The target is a 3-oxoacyl-ACP reductase from Actinomycetes, a member of an enzyme family known for its role in fatty acid synthesis. The site is a patch where one of its helices runs beside the edge of a beta sheet, and the binder is a helical miniprotein of 64 residues.

The target sequence, which may be one domain of the enzyme: MTRIALVSGGGTGIGRAVAHALADAGHRVVLLGRRAQVLEEAARAINRAVGPDAVVWHAADLREPEEAERAVATVAAAAGPEDTITTVVNNAGGTTRIRGSALADVAAAWLDEWRRNVLSCVLLTTAALPHLTRSPGARIITVSSVAALRGGGPYGAAKSALHAWTYTLAKELGGLGTANVVAPGYVEGTEFFGDRMTGERRRTLLDATLVGRAARPEGVAGAVRWLASAEAGDVTGQIIQINGGAVLGRG

The starting binder: SALEQAYVMKDAPMNFGERVQYIGGLNTQLAEAKKKAKANDGKDKAEYDAEAKMLEKILAILTS

The predicted pose of the binder on its target:
Amino acid sequence: MTRIALVSGGGTGIGRAVAHALADAGHRVVLLGRRAQVLEEAARAINRAVGPDAVVWHAADLREPEEAERAVATVAAAAGPEDTITTVVNNAGGTTRIRGSALADVAAAWLDEWRRNVLSCVLLTTAALPHLTRSPGARIITVSSVAALRGGGPYGAAKSALHAWTYTLAKELGGLGTANVVAPGYVEGTEFFGDRMTGERRRTLLDATLVGRAARPEGVAGAVRWLASAEAGDVTGQIIQINGGAVLGRG
Amino acid sequence: SALEQAYVMKDAPMNFGERVQYIGGLNTQLAEAKKKAKANDGKDKAEYDAEAKMLEKILAILTS
């Protein structure tokens, strides 16, 4: 039986590193996201390192219910009789580009942030649930942010909503699988900051860490790979912070 | 025929990625046919409904 993992936002950054780590672990990975060319390039790059057909892709806007439904249906239909969707990594997201101080602008920005970061996760996971629950060993892993823990405007609020949602998922899965969050801090080598990362901003972010360095996408991916493994079957309903000590946990 | 081609493609030596792309394309065509049927009436709606029904049959063969 081949385990199929769906990775949203899988073309770049953390999502791409997660896809690589899961492929190395023997999953067949499907990258999901809006930008077909980015997904295709990522799949080709990973397959050169891991082996042919380890990572494939399907372009979809996961903010749209019909597209999320079609993406899951497509993957399930393409799967062989011995292949099962067992893993969903919710990594798609980002900050809204909508700006302005009029209440209409504020409302639009908050709704866009929610669609990008919350709705996309809920729709993909809900569409996948019938497949995830057909056999034991389901894994739902959602990438939030340190902003969920210490504030970050509508982005932080949306990412915090994913934490509460994960508690619900963990209860609903019960013995069928686990649902967890990975909450990264500052991670280098991602599109999140684009070209807006200044030397001063980078130094401020690093000074907030106890370990004195930014995380790399591969470090976050390592935690996701572990959470997806059989060995992590007793870990459910948890928020795993990966921020170098920028935010301390209380246990 | 389109149905005969679907039976050929069901057994074709496609890898997983090729099947995802092929089936994904058919699902997109089906979604578009349904949207066009909803936006039209008369003969145009009937043609889009027939296209959607054919695509549904093709997908059923590929996934059986």
């Amino acid at each position: 039986m081949t385990r199929i993992a769906l990775v949203s936002g899988g073309g770049t950054g953390i999502g791409r590193a997660v896809a690589h780590a899961l492929a190395d672990a023997g999953h067949r990975v499907v990258l999901l996201g809006r930008r077909a060319q980015v997904l295709e390039e990522a799949a080709r790059a990973i397959n050169r390192a891991v082996g042919p057909d380890a990572v494939v892709w399907h372009a979809a806007d996961l903010r749209e219910p019909e597209e999320a439904e079609r993406a899951v249906a497509t993957v399930a239909a393409a799967a062989g009789p011995e292949d099962t969707i067992t893993t969903v990594v919710n990594n798609a997201g980002g900050t809204t580009r909508i700006r302005g101080s009029a209440l209409a602008d504020v409302a639009a920005a908050w709704l866009d942030e929610w669609r990008r970061n919350v709705l996309s996760c809920v729709l993909l996971t809900t569409a996948a649930l019938p497949h995830l629950t057909r056999s034991p060993g389901a894994r739902i892993i959602t990438v939030s942010s340190v902003a969920a823990l210490r504030g970050g405007g509508p982005y932080g609020a949306a990412k915090s909503a994913l934490h509460a949602w994960t508690y619900t998922l963990a209860k609903e899965l019960g013995g069928l699988g686990t649902a967890n969050v990975v909450a990264p801090g500052y991670v280098e080598g991602t599109e999140f900051f684009g070209d807006r990362m200044t030397g001063e901003r980078r130094r401020t972010l690093l000074d907030a860490t106890l370990v004195g360095r930014a995380a790399r996408p591969e470090g976050v991916a390592g935690a996701v790979r572990w959470l997806a493994s059989a060995e992590a079957g007793d870990v459910t309903g948890q928020i795993i912070q990966i921020n170098g000590g920028a935010v301390l946990g209380r246990g | 025929s389109a149905l005969e081609q679907a039976y050929v493609m069901k057994d074709a030596p496609m890898n997983f990625g090729e099947r995802v792309q092929y089936i994904g394309g058919l699902n997109t065509q089906l979604a578009e046919a349904k949207k066009k049927a909803k936006a039209n009436d008369g003969k145009d709606k009937a043609e889009y409904d027939a296209e959607a029904k054919m695509l549904e049959k093709i997908l059923a063969i590929l996934t059986s």

Every structure and outcome here is computed rather than measured, with each effect coming from a comparison of predicted interfaces. Each mutant is built on and judged against the current lead, meaning the best design so far.

Q: What does F16I, in the binder's second helix, do?

A: It is predicted to weaken binding greatly, so the starting design remains the current lead. Binder Phe16 nestles among target Ile4, Arg28, Val30 and Val56 on the sheet and Ala78 and Ala79 around the helix end, with a backbone hydrogen bond to Asp53. Isoleucine keeps only Arg28 and Ala78, and a new contact between binder Val20 and target His58 does not compensate. The shorter, branched side chain probably cannot fill this largely nonpolar pocket as the ring does.

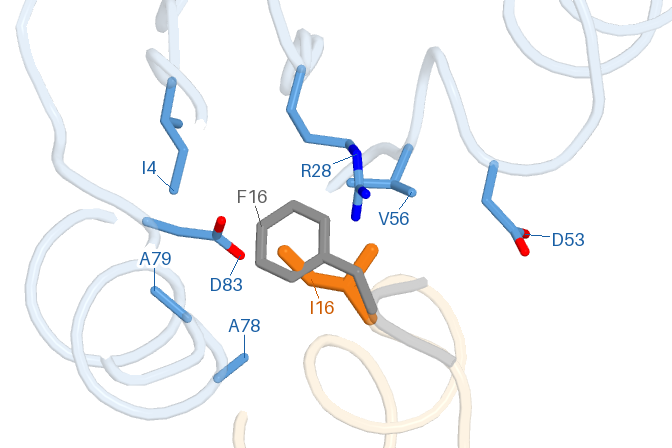
F16I among target Ile4, Arg28, Val56, Ala78 and Ala79, with the old side chain in gray, the new one in orange and target residues in blue. In every panel, a dashed line is a polar contact in that particular model; the discussion ignores those that don't recur across predictions.

Q: How does D41K, a charge reversal in a binder loop, fare?

A: It scores about level with the current lead and is not kept. Neither aspartate nor lysine makes a lasting contact with the target from here, which probably explains why the charge matters so little.

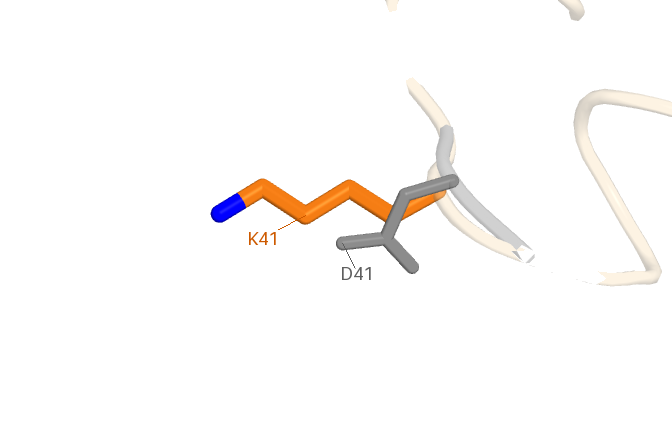
D41K, with no target residue near enough to draw.

Q: What happens with R19K and I23M together in the second helix?

A: The pair is predicted to strengthen binding, and this mutant becomes the current lead. Binder Lys19 still rests on target Ala78 but lacks arginine's hydrogen bond to that residue's backbone. Binder Met23 covers target Thr74, Ala77 and Ala78, as isoleucine did.

Elsewhere, binder Phe16 gains target Val75, binder Asn27 gains a hydrogen bond to target His58, and binder Val20 moves from target Ala78 to Val56. Binder Asn15 leaves target Asp53, and binder Gln21 loses its hydrogen bond to target Trp57 in this model. Flexible methionine may let the helix settle more comfortably, but neither substitution can be credited alone.

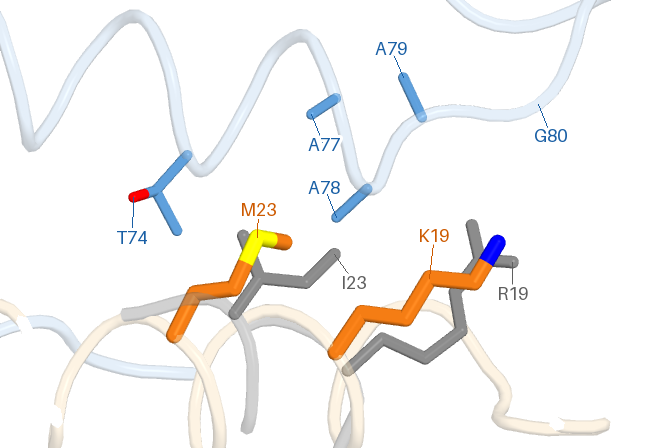
R19K and I23M beside target Thr74, Ala77, Ala78 and Ala79.

Q: Further along that helix, what is the effect of A31S?

A: This mutant is predicted to bind better and takes over as the current lead. Binder Ala31 simply lay against target Glu67, whereas serine forms hydrogen bonds with both Glu67 and Arg70. A small hydroxyl seems well suited to this charged stretch of the target helix, adding polar interactions with little extra bulk.

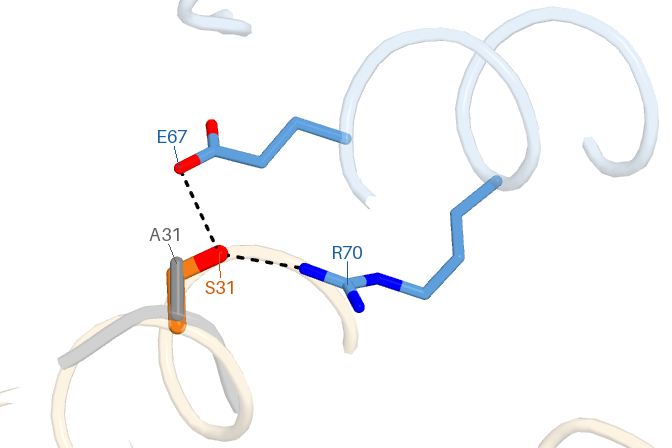
A31S with target Glu67 and Arg70.

Q: What about S31F, paired with L62T in the third helix?

A: The mutant scores far below the current lead and is dropped. Binder Phe31 leans on target Glu66 and Arg70 but cannot make serine's hydrogen bonds, and Thr62 loses leucine's faint contact with target Ala77. Binder Met23, Leu30 and Thr63 also part from target Ala78, Arg70 and Ala73, respectively. A bulky ring among charged residues may push the binder out of place, though L62T could share the blame.

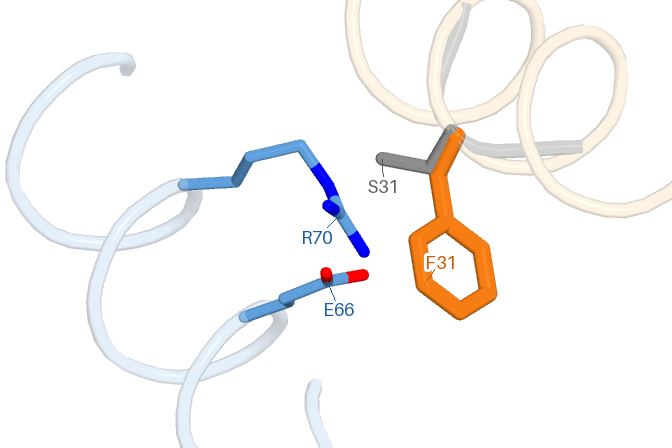
S31F near target Glu66 and Arg70, with the old binder laid onto the new pose.

Q: How do F16Y, K19M and L30Q, all in the second helix, work out?

A: They are predicted to weaken binding sharply, and none is kept. Binder Tyr16 retains target Ile4, Arg28, Ala78 and Ala79 but loses Val30, Val56 and Val75, which suggests that its hydroxyl is unwelcome among the valines. Binder Met19 meets target Ala78 as lysine did, while Gln30 only grazes target Arg70, where leucine sat snugly.

Binder Ser31 gains packing against target Glu67, but binder Met23 and Thr63 lose target Ala78 and Ala73, respectively. Tyrosine is a plausible culprit, although this mutant does not isolate it.

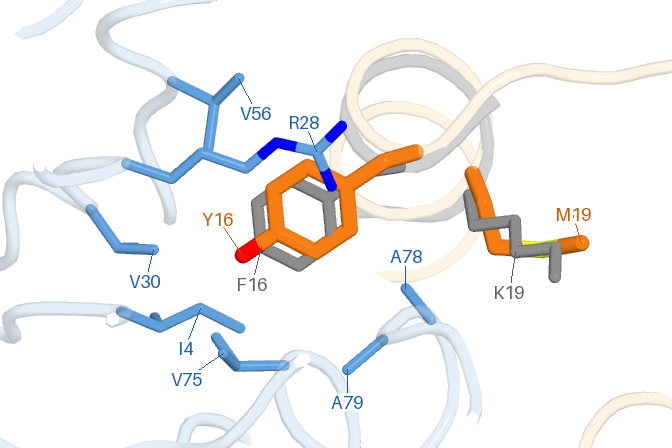
F16Y and K19M with target Ile4, Arg28, Val30, Val56, Val75 and Ala78.

Q: What comes of M9E and D11M in the first helix, plus I61A in the third?

A: The mutant scores above the current lead and replaces it, carrying all three substitutions forward. None of these positions holds a persistent contact with the target before or after, so the contacts do not explain the gain. An indirect effect on how the binder's helices sit together is possible.

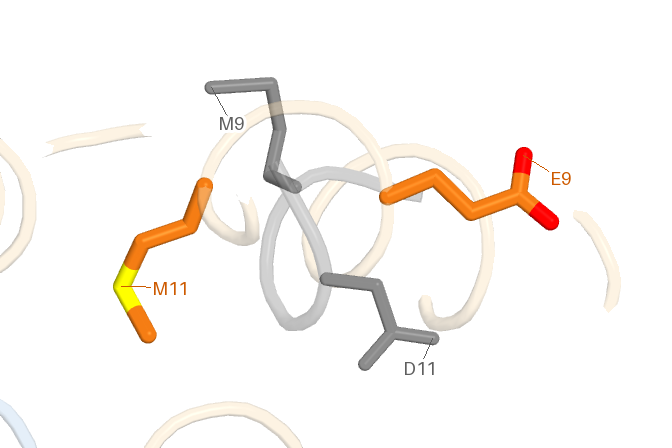
M9E and D11M, with no target residue within drawing range.

Q: Where does the combination of F16M, K19V and L62N land?

A: It is predicted to bind far worse and is discarded. Of the pocket that binder Phe16 occupied, methionine reaches only target Ala78. Binder Val19 keeps lysine's contact with that same alanine, while Asn62 loses leucine's light touch on target Ala77.

The second helix appears to shift. Binder Val20 trades target Val56 for Val75 and a backbone hydrogen bond to His58, binder Gln21 picks up target Val56, and binder Met23 leaves target Ala77 and Ala78. As with F16I, losing the ring seems costly, though the other substitutions may contribute.

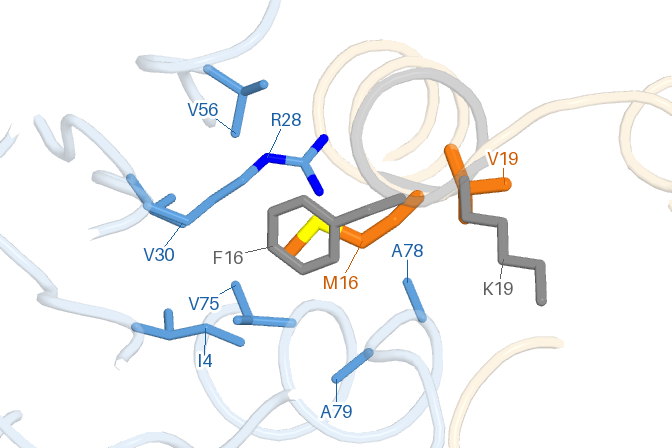
F16M and K19V with target Ile4, Arg28, Val30, Val56, Val75 and Ala78.

Q: What does Q21I do in the second helix?

A: Predicted binding is essentially unchanged, so glutamine stays. In the current lead, binder Gln21 lies against target Trp57 and again shows a hydrogen bond to its backbone. Isoleucine gives up that bond but touches both Trp57 and Val56, while binder Phe16 loses target Val56. The gains and losses along the sheet edge appear to cancel.

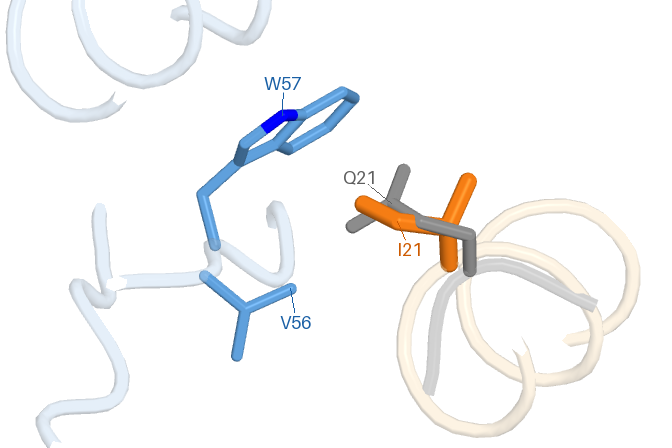
Q21I next to target Val56 and Trp57.

Q: And L62F, near the end of the third helix?

A: It is predicted to weaken binding and is not adopted. Leucine and phenylalanine both merely brush target Ala77, but the neighboring binder Thr63 loses its own contact with that alanine. The larger ring may nudge the helix end away while adding nothing useful itself.

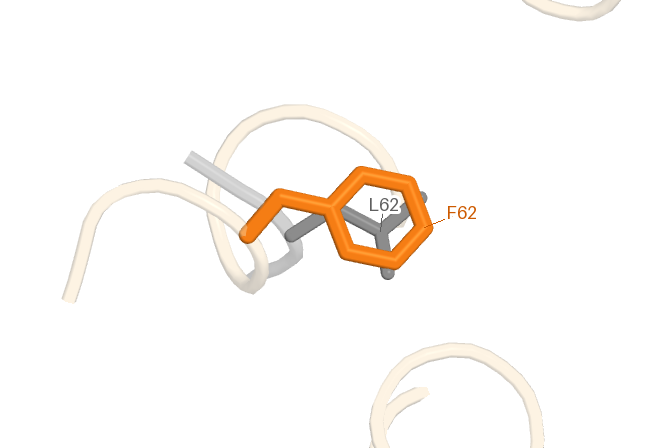
L62F, with no target residue close enough to be shown.

Q: How does M11S in the first helix fare alongside E51K and A60K in the third?

A: The mutant scores about the same as the current lead, which stays in place. The binder becomes more positively charged, but neither the old nor the new side chains engage the target steadily, consistent with the lack of effect.

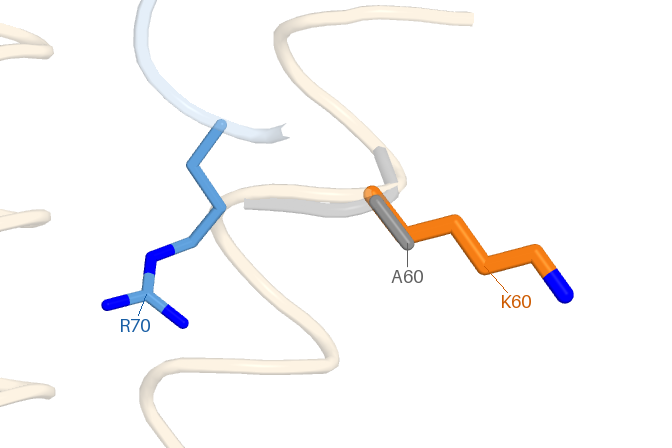
A60K with target Arg70.

Q: What follows from M23F and K34M in the second helix?

A: This mutant is predicted to bind much worse and is set aside. Binder Phe23 keeps target Thr74 and Ala77 but loses methionine's contact with Ala78. Binder Lys34 formed a salt bridge with target Glu66, whereas neutral Met34 only skims Arg70. The lost charge pair, a rigid ring fitting poorly against the target helix, or both could account for the drop.

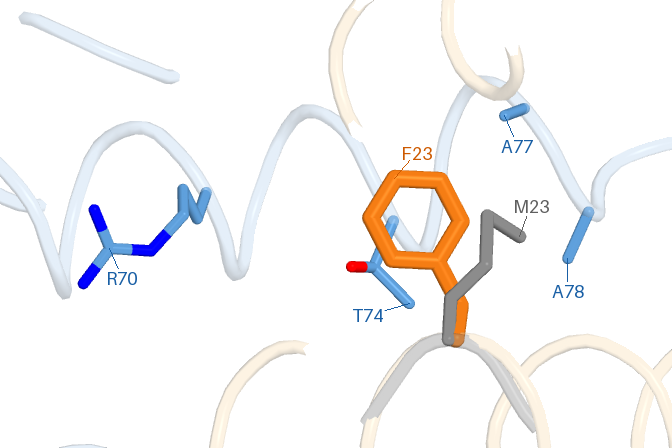
M23F against target Arg70, Thr74, Ala77 and Ala78.

Q: What happens when G24A adds a methyl group to the middle of the second helix?

A: Predicted binding holds about steady, and glycine is retained. Binder Gly24 has only glancing contact with target His58 and Thr74, while alanine sits properly against His58. There seems to be room for a methyl group, but no clear reward for it.

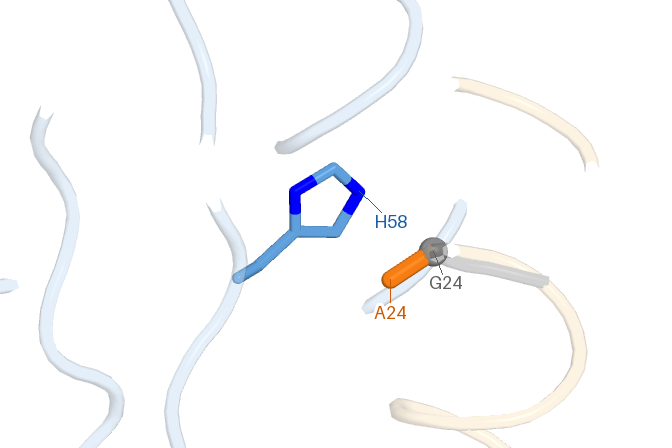
G24A beside target His58.

Q: What is the result of Y22F in the second helix with K57G and A60K in the third?

A: The mutant scores on a par with the current lead and is not carried forward. None of these positions has a stable target contact in either version. Binder residue 22 falls between two interface residues, but the turn of the helix presumably points it elsewhere.

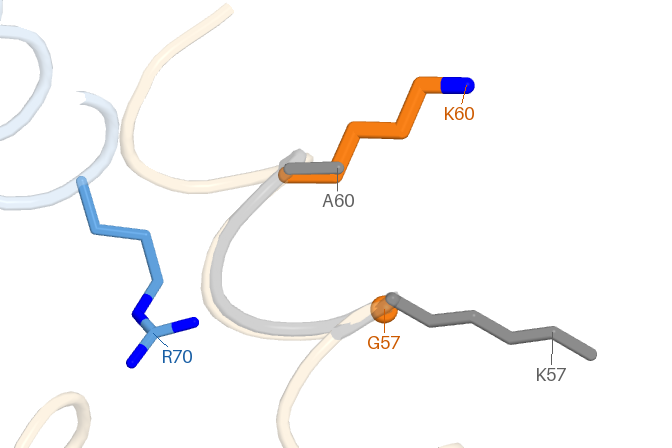
K57G and A60K, shown with target Arg70.

Q: How do Q21I, M23Y and G24L behave together in the second helix?

A: The mutant scores far below the current lead and is rejected. Beforehand, binder Gln21 bonded to target Trp57, Met23 lay along the target helix, and Gly24 sat just within reach of target His58 and Thr74. Afterward, the binder cannot be placed reliably, so its new contacts are unknown. Since Q21I alone was neutral, crowding by tyrosine or leucine is a reasonable guess.

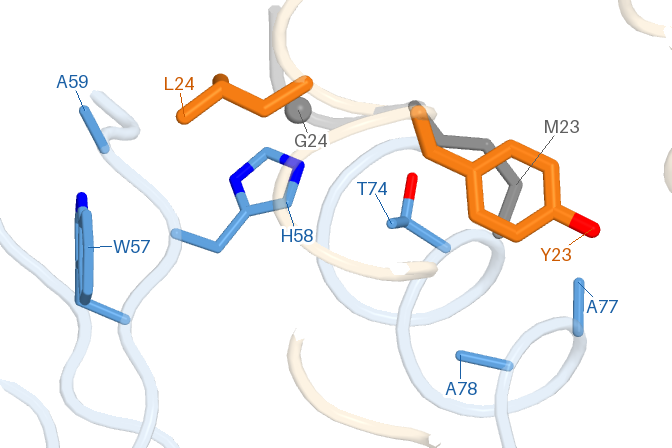
M23Y and G24L with target Trp57, His58, Thr74, Ala77 and Ala78.

The best design overall carries M9E, D11M, R19K, I23M, A31S and I61A. It is predicted to bind far better than the starting binder, and its interface is modelled with confidence.

Its sequence: SALEQAYVEKMAPMNFGEKVQYMGGLNTQLSEAKKKAKANDGKDKAEYDAEAKMLEKILAALTS

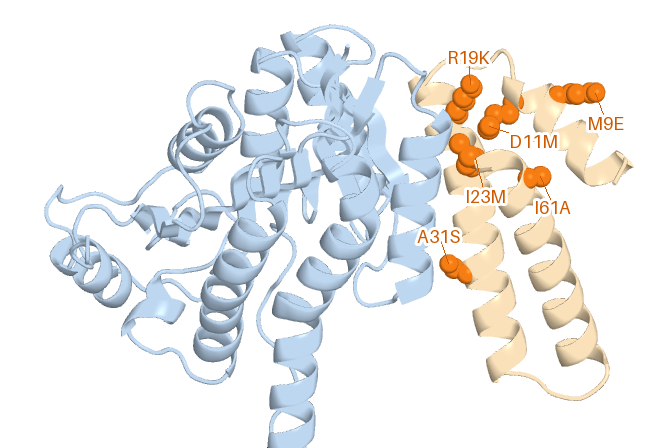
The final complex, with the target in pale blue, the binder in pale orange and side chains that differ from the start as orange spheres.

The predictions favor a binder whose second helix carries the interface, largely nonpolar at one end and polar at the other. Its anchor is Phe16, in the pocket lined by target Ile4, Arg28, Val30, Val56, Val75, Ala78 and Ala79. Binder Lys19 and Met23, favored as a pair, lie against the target helix, while Val20 and Gln21 follow the sheet edge, where isoleucine at position 21 does about as well. At the polar end, binder Asn27 hydrogen bonds to target His58 and Thr74, the small hydroxyl of Ser31 bonds to target Glu67, and positive Lys34 pairs with target Glu66. Binder Thr63 adds support against target Ala73 and Ala77.

The predictions argue most consistently against replacing binder Phe16: isoleucine is very costly alone, and tyrosine and methionine each appear in mutants that score far lower. Phenylalanine at binder position 62 is also disfavored. On the less direct evidence of combined substitutions, they favor keeping the charge at binder position 34 and avoiding aromatic rings at 23 and 31, as well as anything much larger than alanine at 24.